# Recognition of a ComFB Family Protein by a Designed Minibinder

The target is a late competence development ComFB family protein from Bacillaceae.

Target sequence: MKVFNAMEPLVAEAINDNWSEFNLPCKCEQCKNDVFALTLNNIQPRYVSKDSGMAYVRAQYFNKQMMANIYVKIAEAVNIVAKNPQCANFQRN

Starting binder sequence: SIVYVDIKAKKKEVDFVSEILREQGIEFMLASKTTPNVILDKAKGTSGQVTLVRMLKKLMAQN

The predicted pose of the binder on its target:
């Protein structure tokens, strides 16, 4: 059986499109992935089984209020990562 | 800490960003409403608060 969480590409796109605006002490791939994972784990997933379901969910997020709610969750993840980065650059001593 | 928000936008868009920040309990100051085209992109606060303000400004700039 195969399903997809429609929020994964939506959140990934939001992070990638705004990456230059992120205020993080480290912006390496691990820190980026940590923000991504923390965000996904703090939002309700939207599982779909086909492209029409994916398109339906994506269309809901053309609404700026809905997208702003995602940005709030991304910001919460940024706070966590900024306070205690888990990448190799900050895991020394 | 105080987040300084300066949005080169219509009043409706400024109100949107302000309401989001208020809902999150983020203290902020707006640039003067008497000079709507003066932009002071100053966000002071936690890393997430700064990032949020920047993302919201970009979101509201989209047509």
């Amino acid at each position: 059986m195969k399903v997809f969480n429609a929020m994964e590409p939506l959140v990934a796109e939001a992070i990638n499109d705004n990456w230059s605006e992120f205020n993080l002490p480290c912006k390496c791939e691990q820190c980026k992935n940590d923000v991504f994972a923390l965000t996904l784990n703090n939002i309700q997933p939207r599982y779909v089984s086909k492209d029409s379901g994916m398109a339906y969910v994506r269309a809901q997020y053309f609404n700026k209020q809905m997208m702003a709610n995602i940005y709030v969750k991304i910001a919460e993840a940024v706070n966590i990562v900024a306070k205690n980065p888990q990448c190799a650059n900050f895991q020394r001593n | 800490s105080i987040v300084y928000v300066d949005i080169k936008a219509k009043k409706k868009e400024v109100d949107f960003v302000s309401e989001i920040l208020r809902e999150q309990g983020i203290e902020f100051m707006l640039a003067s409403k008497t000079t709507p085209n003066v932009i002071l992109d100053k966000a002071k606060g936690t890393s997430g608060q700064v990032t949020l303000v920047r993302m919201l400004k970009k979101l509201m700039a989209q047509n």

Every structure and every binding effect described here was computed; none was measured.

## 1. S47T/G48Y

Binding was evaluated for S47T/G48Y, which was predicted to hurt binding badly relative to the reference, here the starting design. Both residues lie in the binder's second helix. Ser47 had hydrogen-bonded to the backbone of the target's Asn23 and packed against that residue, while the backbone of Gly48 had hydrogen-bonded to the target's Asn79. Thr47 kept only marginal contacts, and Tyr48 packed on Ala75, Glu76 and Asn79 without the backbone bond. The binder's Thr46 and Thr51 also lost hydrogen bonds, to Asn79 and to the Asn23 backbone. The bulk of tyrosine in place of glycine probably disturbed this closely fitted region, though the two substitutions were not separated. The reference stood.

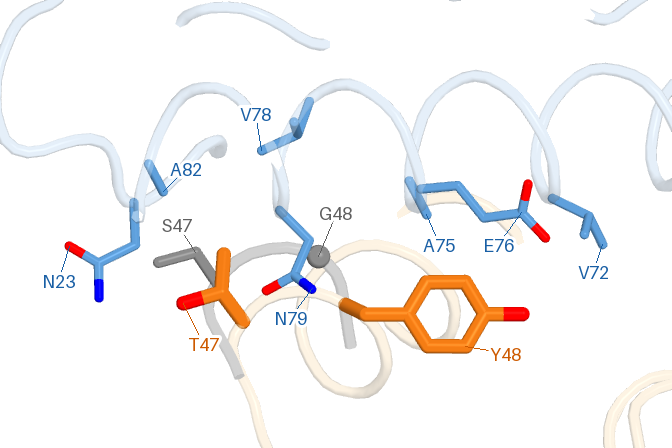
S47T/G48Y beside the target's Asn23, Val72, Ala75, Glu76, Val78, Asn79 and Ala82, with old side chains gray, new ones orange and target residues blue. In every panel, a dashed line is a polar contact in that particular model; a bond that most other predictions lack is treated as absent in the text.

## 2. F16Q/Q24Y

With F16Q/Q24Y installed, the design was predicted to prove an inferior binder. Both positions are in the binder's first helix. Phe16 had packed on the target's Gln65 and Ala68; Gln16 reached only Gln65. At position 24, tyrosine packed on the target's Val72 just as glutamine had. The lost contact with Ala68 suggests that a polar side chain served poorly at position 16, but the paired change leaves the share of each substitution open. The reference was retained.

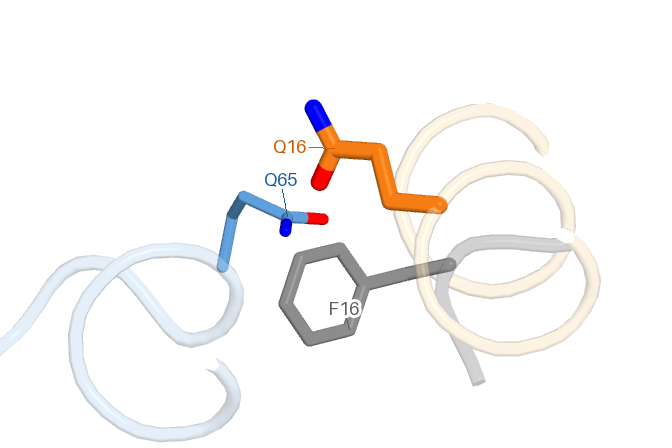
F16Q near the target's Gln65, with the old binder laid onto the new pose.

## 3. T35I/S47N

On the matter of T35I/S47N, predicted binding improved. Residue 35, in the binder's third strand, had no steady contact with the target as either threonine or isoleucine. At position 47, in the second helix, asparagine preserved the hydrogen bond to the backbone of the target's Asn23 and packed on the target's Ala82, which serine had not reached. The longer polar side chain plausibly accounts for that added contact, although a contribution from Ile35 cannot be excluded. This variant became the reference, carrying both substitutions forward.

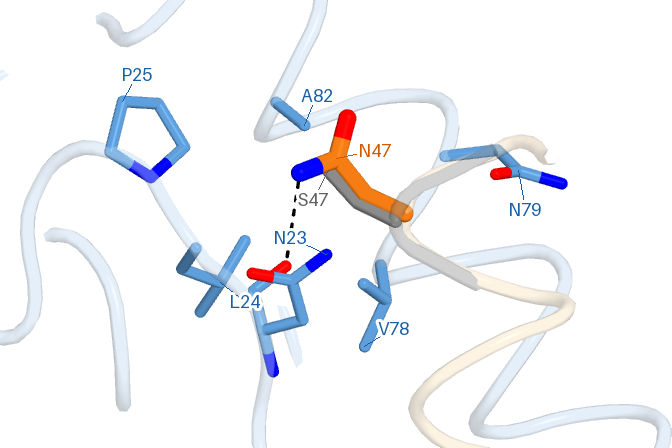
S47N beside the target's Asn23, Leu24, Pro25, Val78, Asn79 and Ala82.

## 4. F16L

Binding was evaluated for F16L, which was predicted to hurt binding. In the new reference, Phe16 in the binder's first helix packed on the target's Lys64, Gln65 and Ala68. Leu16 kept only Gln65. Elsewhere in the binder, Ile20 lost its packing on the target's Ala68 and Val72, and the backbone of Leu59 lost its hydrogen bond to Lys64. Leucine is hydrophobic but smaller than phenylalanine and not aromatic, so it probably covered too little of this surface. The reference was unchanged.

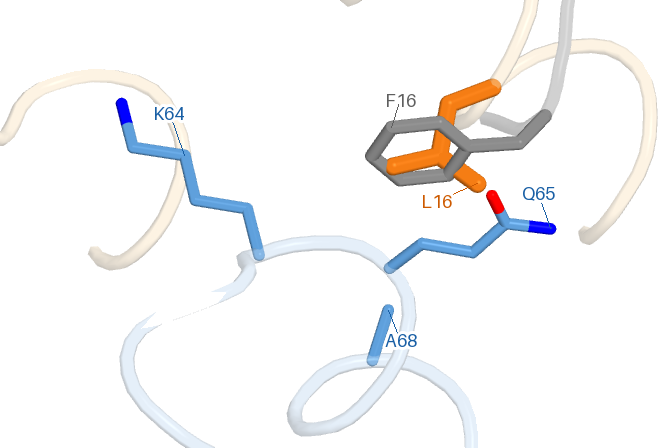
F16L beside the target's Lys64, Gln65 and Ala68.

## 5. N37R

With N37R installed, the design was predicted to prove a superior binder. Residue 37 sits in the binder's third strand, and neither the original asparagine nor the arginine made a steady contact with the target. The substitution adds a positive charge and a longer side chain, but the modelled contacts give no reason for the gain. N37R joined T35I and S47N in the reference.

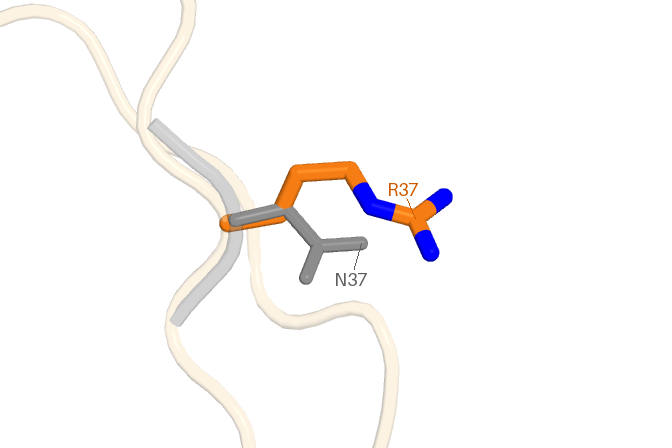
N37R, with no target residue close enough to be drawn.

## 6. E13D/P36L

On the matter of E13D/P36L, predicted binding was essentially unaffected. Glu13, in the binder's first helix, had formed a salt bridge with the target's Lys64. Asp13 kept the negative charge but only grazed that lysine, plausibly because its side chain is shorter. Residue 36, in the third strand, lacked steady target contact before and after. The binder's Phe16 meanwhile gained packing on the target's Ala68. Whether one change offset another cannot be told from the pair, and the reference was kept.

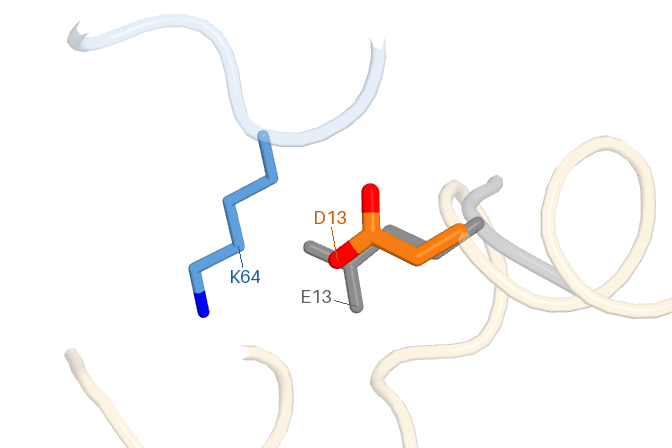
E13D beside the target's Lys64.

## 7. T46Y/K58L

Binding was evaluated for T46Y/K58L, which was predicted to hurt binding severely. Thr46, in the loop before the binder's second helix, had hydrogen-bonded to the target's Asn79; Tyr46 made only slight contact with Asn23. Lys58, within that helix, had hydrogen-bonded to the backbone of the target's Asp17; Leu58 packed on Glu21 instead. The Gly48 backbone bond to Asn79 and the packing of the binder's Ile20 on Val72 also disappeared. Leucine cannot replace lysine's charge or hydrogen bonding near these acidic residues, a likely part of the loss, but the two substitutions were not tested apart. The reference remained in place.

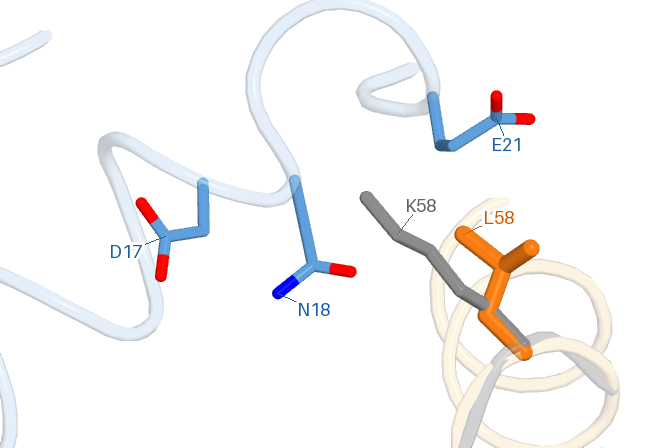
K58L beside the target's Asp17, Asn18 and Glu21.

## 8. E13R/L52V

With E13R/L52V installed, the design was predicted to prove a far inferior binder. In the reference, the binder's Glu13 formed a salt bridge with the target's Lys64, and Leu52, in the second helix, packed on Tyr71, Val72 and Ala75. The variant's placement on the target was too uncertain for new contacts to be read. Arginine would have set like charges near each other at Lys64, a plausible source of harm, but the smaller valine may also have contributed. The reference stood.

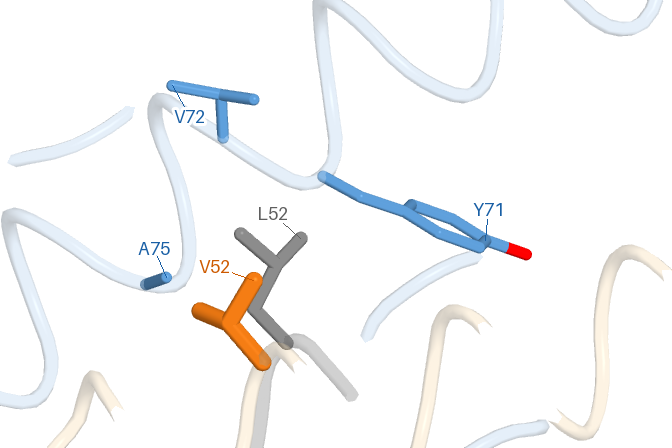
L52V, laid onto the earlier design's pose, beside the target's Tyr71, Val72 and Ala75.

## 9. M29D

On the matter of M29D, predicted binding suffered greatly. Residue 29 lies in the binder's second strand and had no steady contact with the target in either form. The modelled losses lay elsewhere: the salt bridge from the binder's Glu13 to the target's Lys64, and the packing of Ile20 on Val72. Replacing a hydrophobic side chain with a charged one may have disturbed the binder itself, but the contacts do not establish this. The reference was retained.

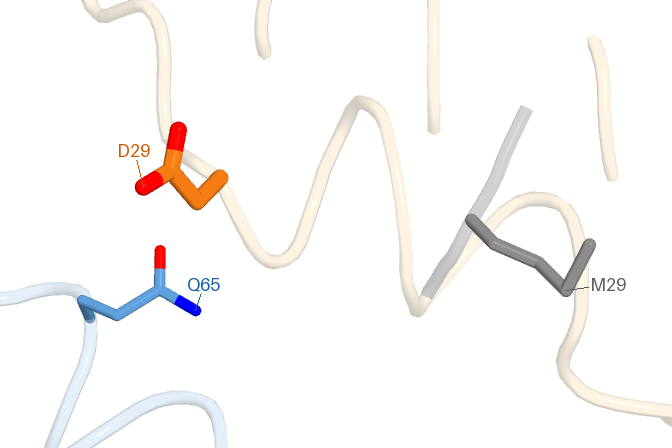
M29D near the target's Gln65, with the old binder laid onto the new pose.

## 10. V50A

Binding was evaluated for V50A, which was predicted neither to help nor to hurt binding appreciably. In the binder's second helix, Val50 packed on the target's Asn23, and the smaller Ala50 did the same. The binder's Arg54 lost its hydrogen bond to the backbone of the target's Glu21, without a clear predicted cost. Apparently a small hydrophobic side chain sufficed at position 50. The reference did not change.

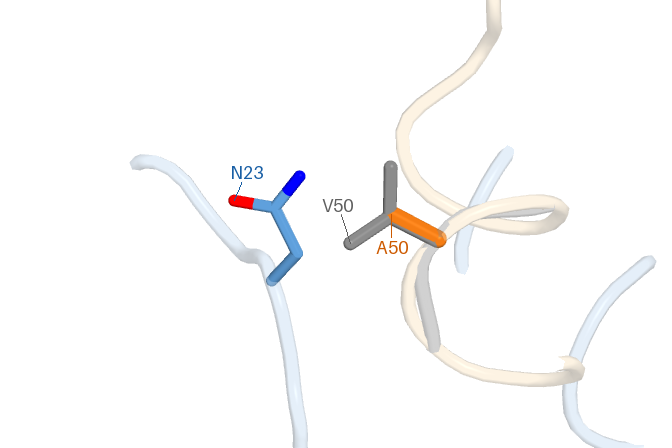
V50A beside the target's Asn23.

## 11. G45V

With G45V installed, the design was predicted to prove a far inferior binder. Gly45 belongs to the loop leading into the binder's second helix, and neither it nor Val45 touched the target steadily. The binder's Glu13 lost its salt bridge to the target's Lys64, Ile20 lost Val72, and Phe16 exchanged Gln65 for Ala68. Valine's added bulk may have altered the loop, though the contacts offer no direct explanation. The reference was kept.

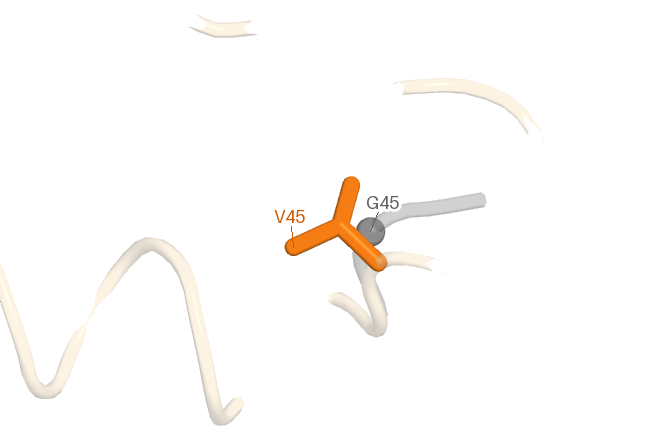
G45V, with no target residue close enough to be drawn.

## 12. R54Y

On the matter of R54Y, predicted binding suffered greatly. Arg54, in the binder's second helix, had packed on the target's Glu21 and hydrogen-bonded to its backbone. Tyr54 still packed there, but the hydrogen bond was gone. Since V50A had lost the same bond without clear harm, the missing positive charge beside acidic Glu21 is a likelier explanation. The reference stood.

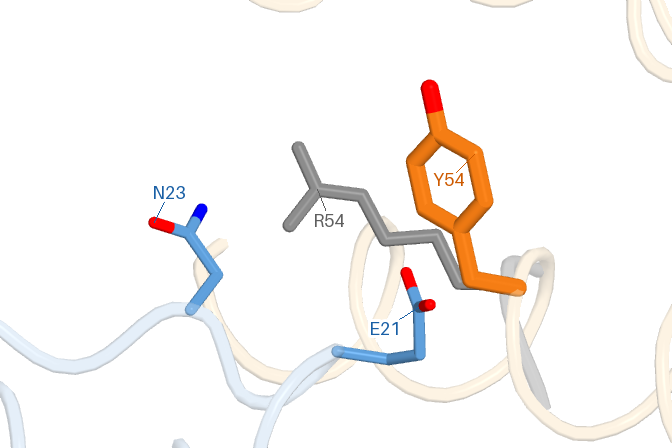
R54Y beside the target's Glu21 and Asn23.

## 13. L56K/M60Y

Binding was evaluated for L56K/M60Y, which was predicted to hurt binding severely. Both residues are in the binder's second helix, where Leu56 had packed on the target's Ala68 and Met60 on Lys64. The model did not place the variant reliably, so its replacement contacts are unknown. A charged lysine facing alanine was probably unfavorable, but the effect of Tyr60 was not isolated. The reference remained unchanged.

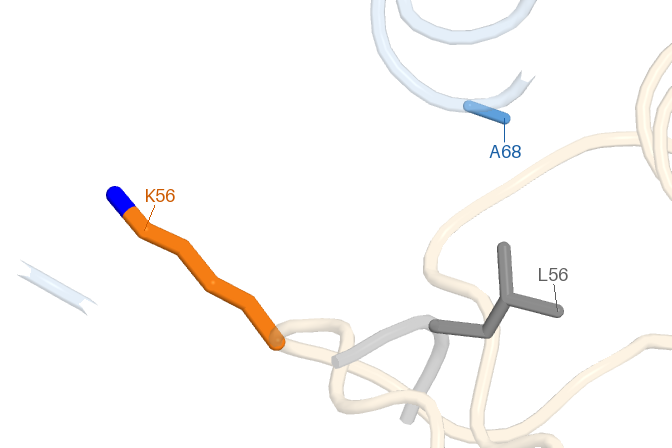
L56K, laid onto the earlier design's pose, beside the target's Ala68.

## 14. L59N

With L59N installed, the design was predicted to prove a far inferior binder. Leu59, in the binder's second helix, had packed on the target's Lys64, Met67, Ala68 and Tyr71, while its backbone hydrogen-bonded to Lys64. The variant had no dependable modelled placement. Asparagine is polar and poorly suited to replace leucine on this largely hydrophobic patch, which probably explains the loss. The reference was retained.

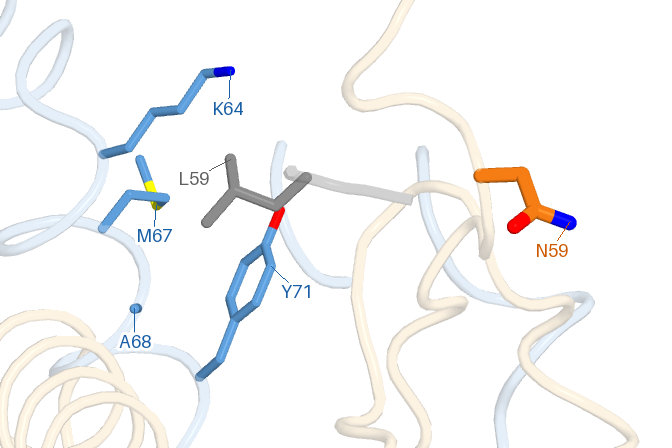
L59N, laid onto the earlier design's pose, beside the target's Lys64, Met67, Ala68 and Tyr71.

## 15. G48F/R54H

On the matter of G48F/R54H, predicted binding suffered greatly. Both substitutions fall in the binder's second helix. Phe48 packed on the target's Val72, Ala75, Glu76 and Asn79, but the backbone hydrogen bond of Gly48 to Asn79 was lost. His54 only brushed Glu21, where Arg54 had packed and hydrogen-bonded to the backbone. The binder's Thr46 also lost its bond to Asn79. Histidine's weaker positive character is a plausible liability beside Glu21, as the R54Y result suggests; the contribution of Phe48 remains unresolved. The reference stood.

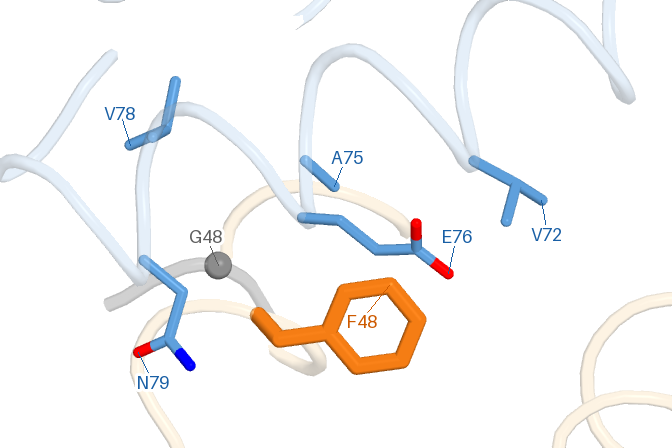
G48F beside the target's Val72, Ala75, Glu76, Val78 and Asn79.

## 16. N63E

Binding was evaluated for N63E, which was predicted to hurt binding severely. Residue 63 ends the binder chain, in a loop, and made only slight contact with the target's Lys64 in both forms. The binder's Glu13 lost its salt bridge to that lysine, and Ile20 lost Val72, while the backbone of Gly45 gained a hydrogen bond to Asn79. Opposite charges at Glu63 and Lys64 might have been expected to help, so the contacts do not explain the result. The reference was kept.

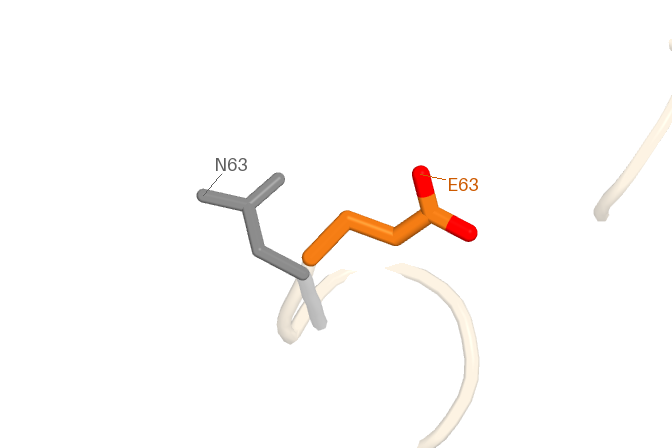
N63E, with no target residue close enough to be drawn.

## What this target wants from a binder

The best design was the starting binder carrying T35I, S47N and N37R, and it was predicted to bind far better than the start.

Final binder sequence: SIVYVDIKAKKKEVDFVSEILREQGIEFMLASKTIPRVILDKAKGTNGQVTLVRMLKKLMAQN

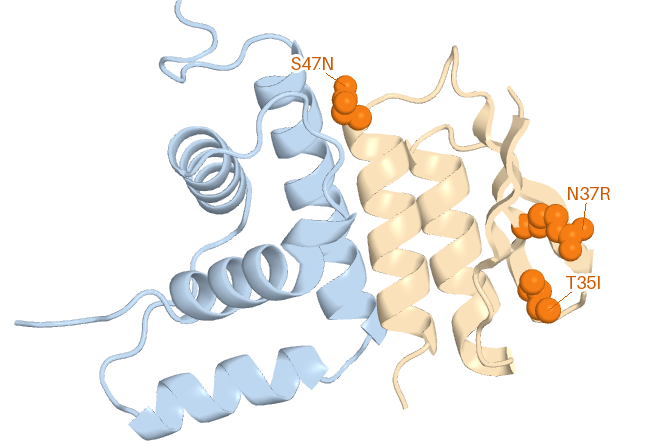
The whole final complex, with the target pale blue, the binder pale orange, and side chains that differ from the start as orange spheres.

The predictions favor a second binder helix that is hydrophobic along one side and polar or positively charged near the target's acidic residues. Leu59 had the clearest support as a hydrophobic anchor, against Lys64, Met67, Ala68 and Tyr71. Leu52 and Leu56 probably play similar roles, but were changed only alongside other residues. Position 50 tolerated either valine or alanine.

Arg54 should stay: tyrosine alone was predicted to be very costly there, and histidine fared badly in a pair. Lys58 is best kept near Asp17 and Glu21, though its own effect was not isolated. Asparagine is favored at position 47 for its contacts with Asn23 and Ala82, with the caveat that it arrived with T35I. Gly48 is prudent to preserve, since both aromatic replacements came in strongly unfavorable pairs.

In the first helix, position 16 favors phenylalanine; leucine alone was predicted to be worse, as was glutamine in a pair. An acidic residue at position 13 suits Lys64, and the shorter aspartate was tolerated alongside P36L, whereas arginine is best avoided.

Contact alone is an incomplete guide. N37R was predicted to help without touching the target, while M29D, G45V and N63E were predicted to do great harm at positions with little or no direct contact. The predictions favor leaving those three residues as they were.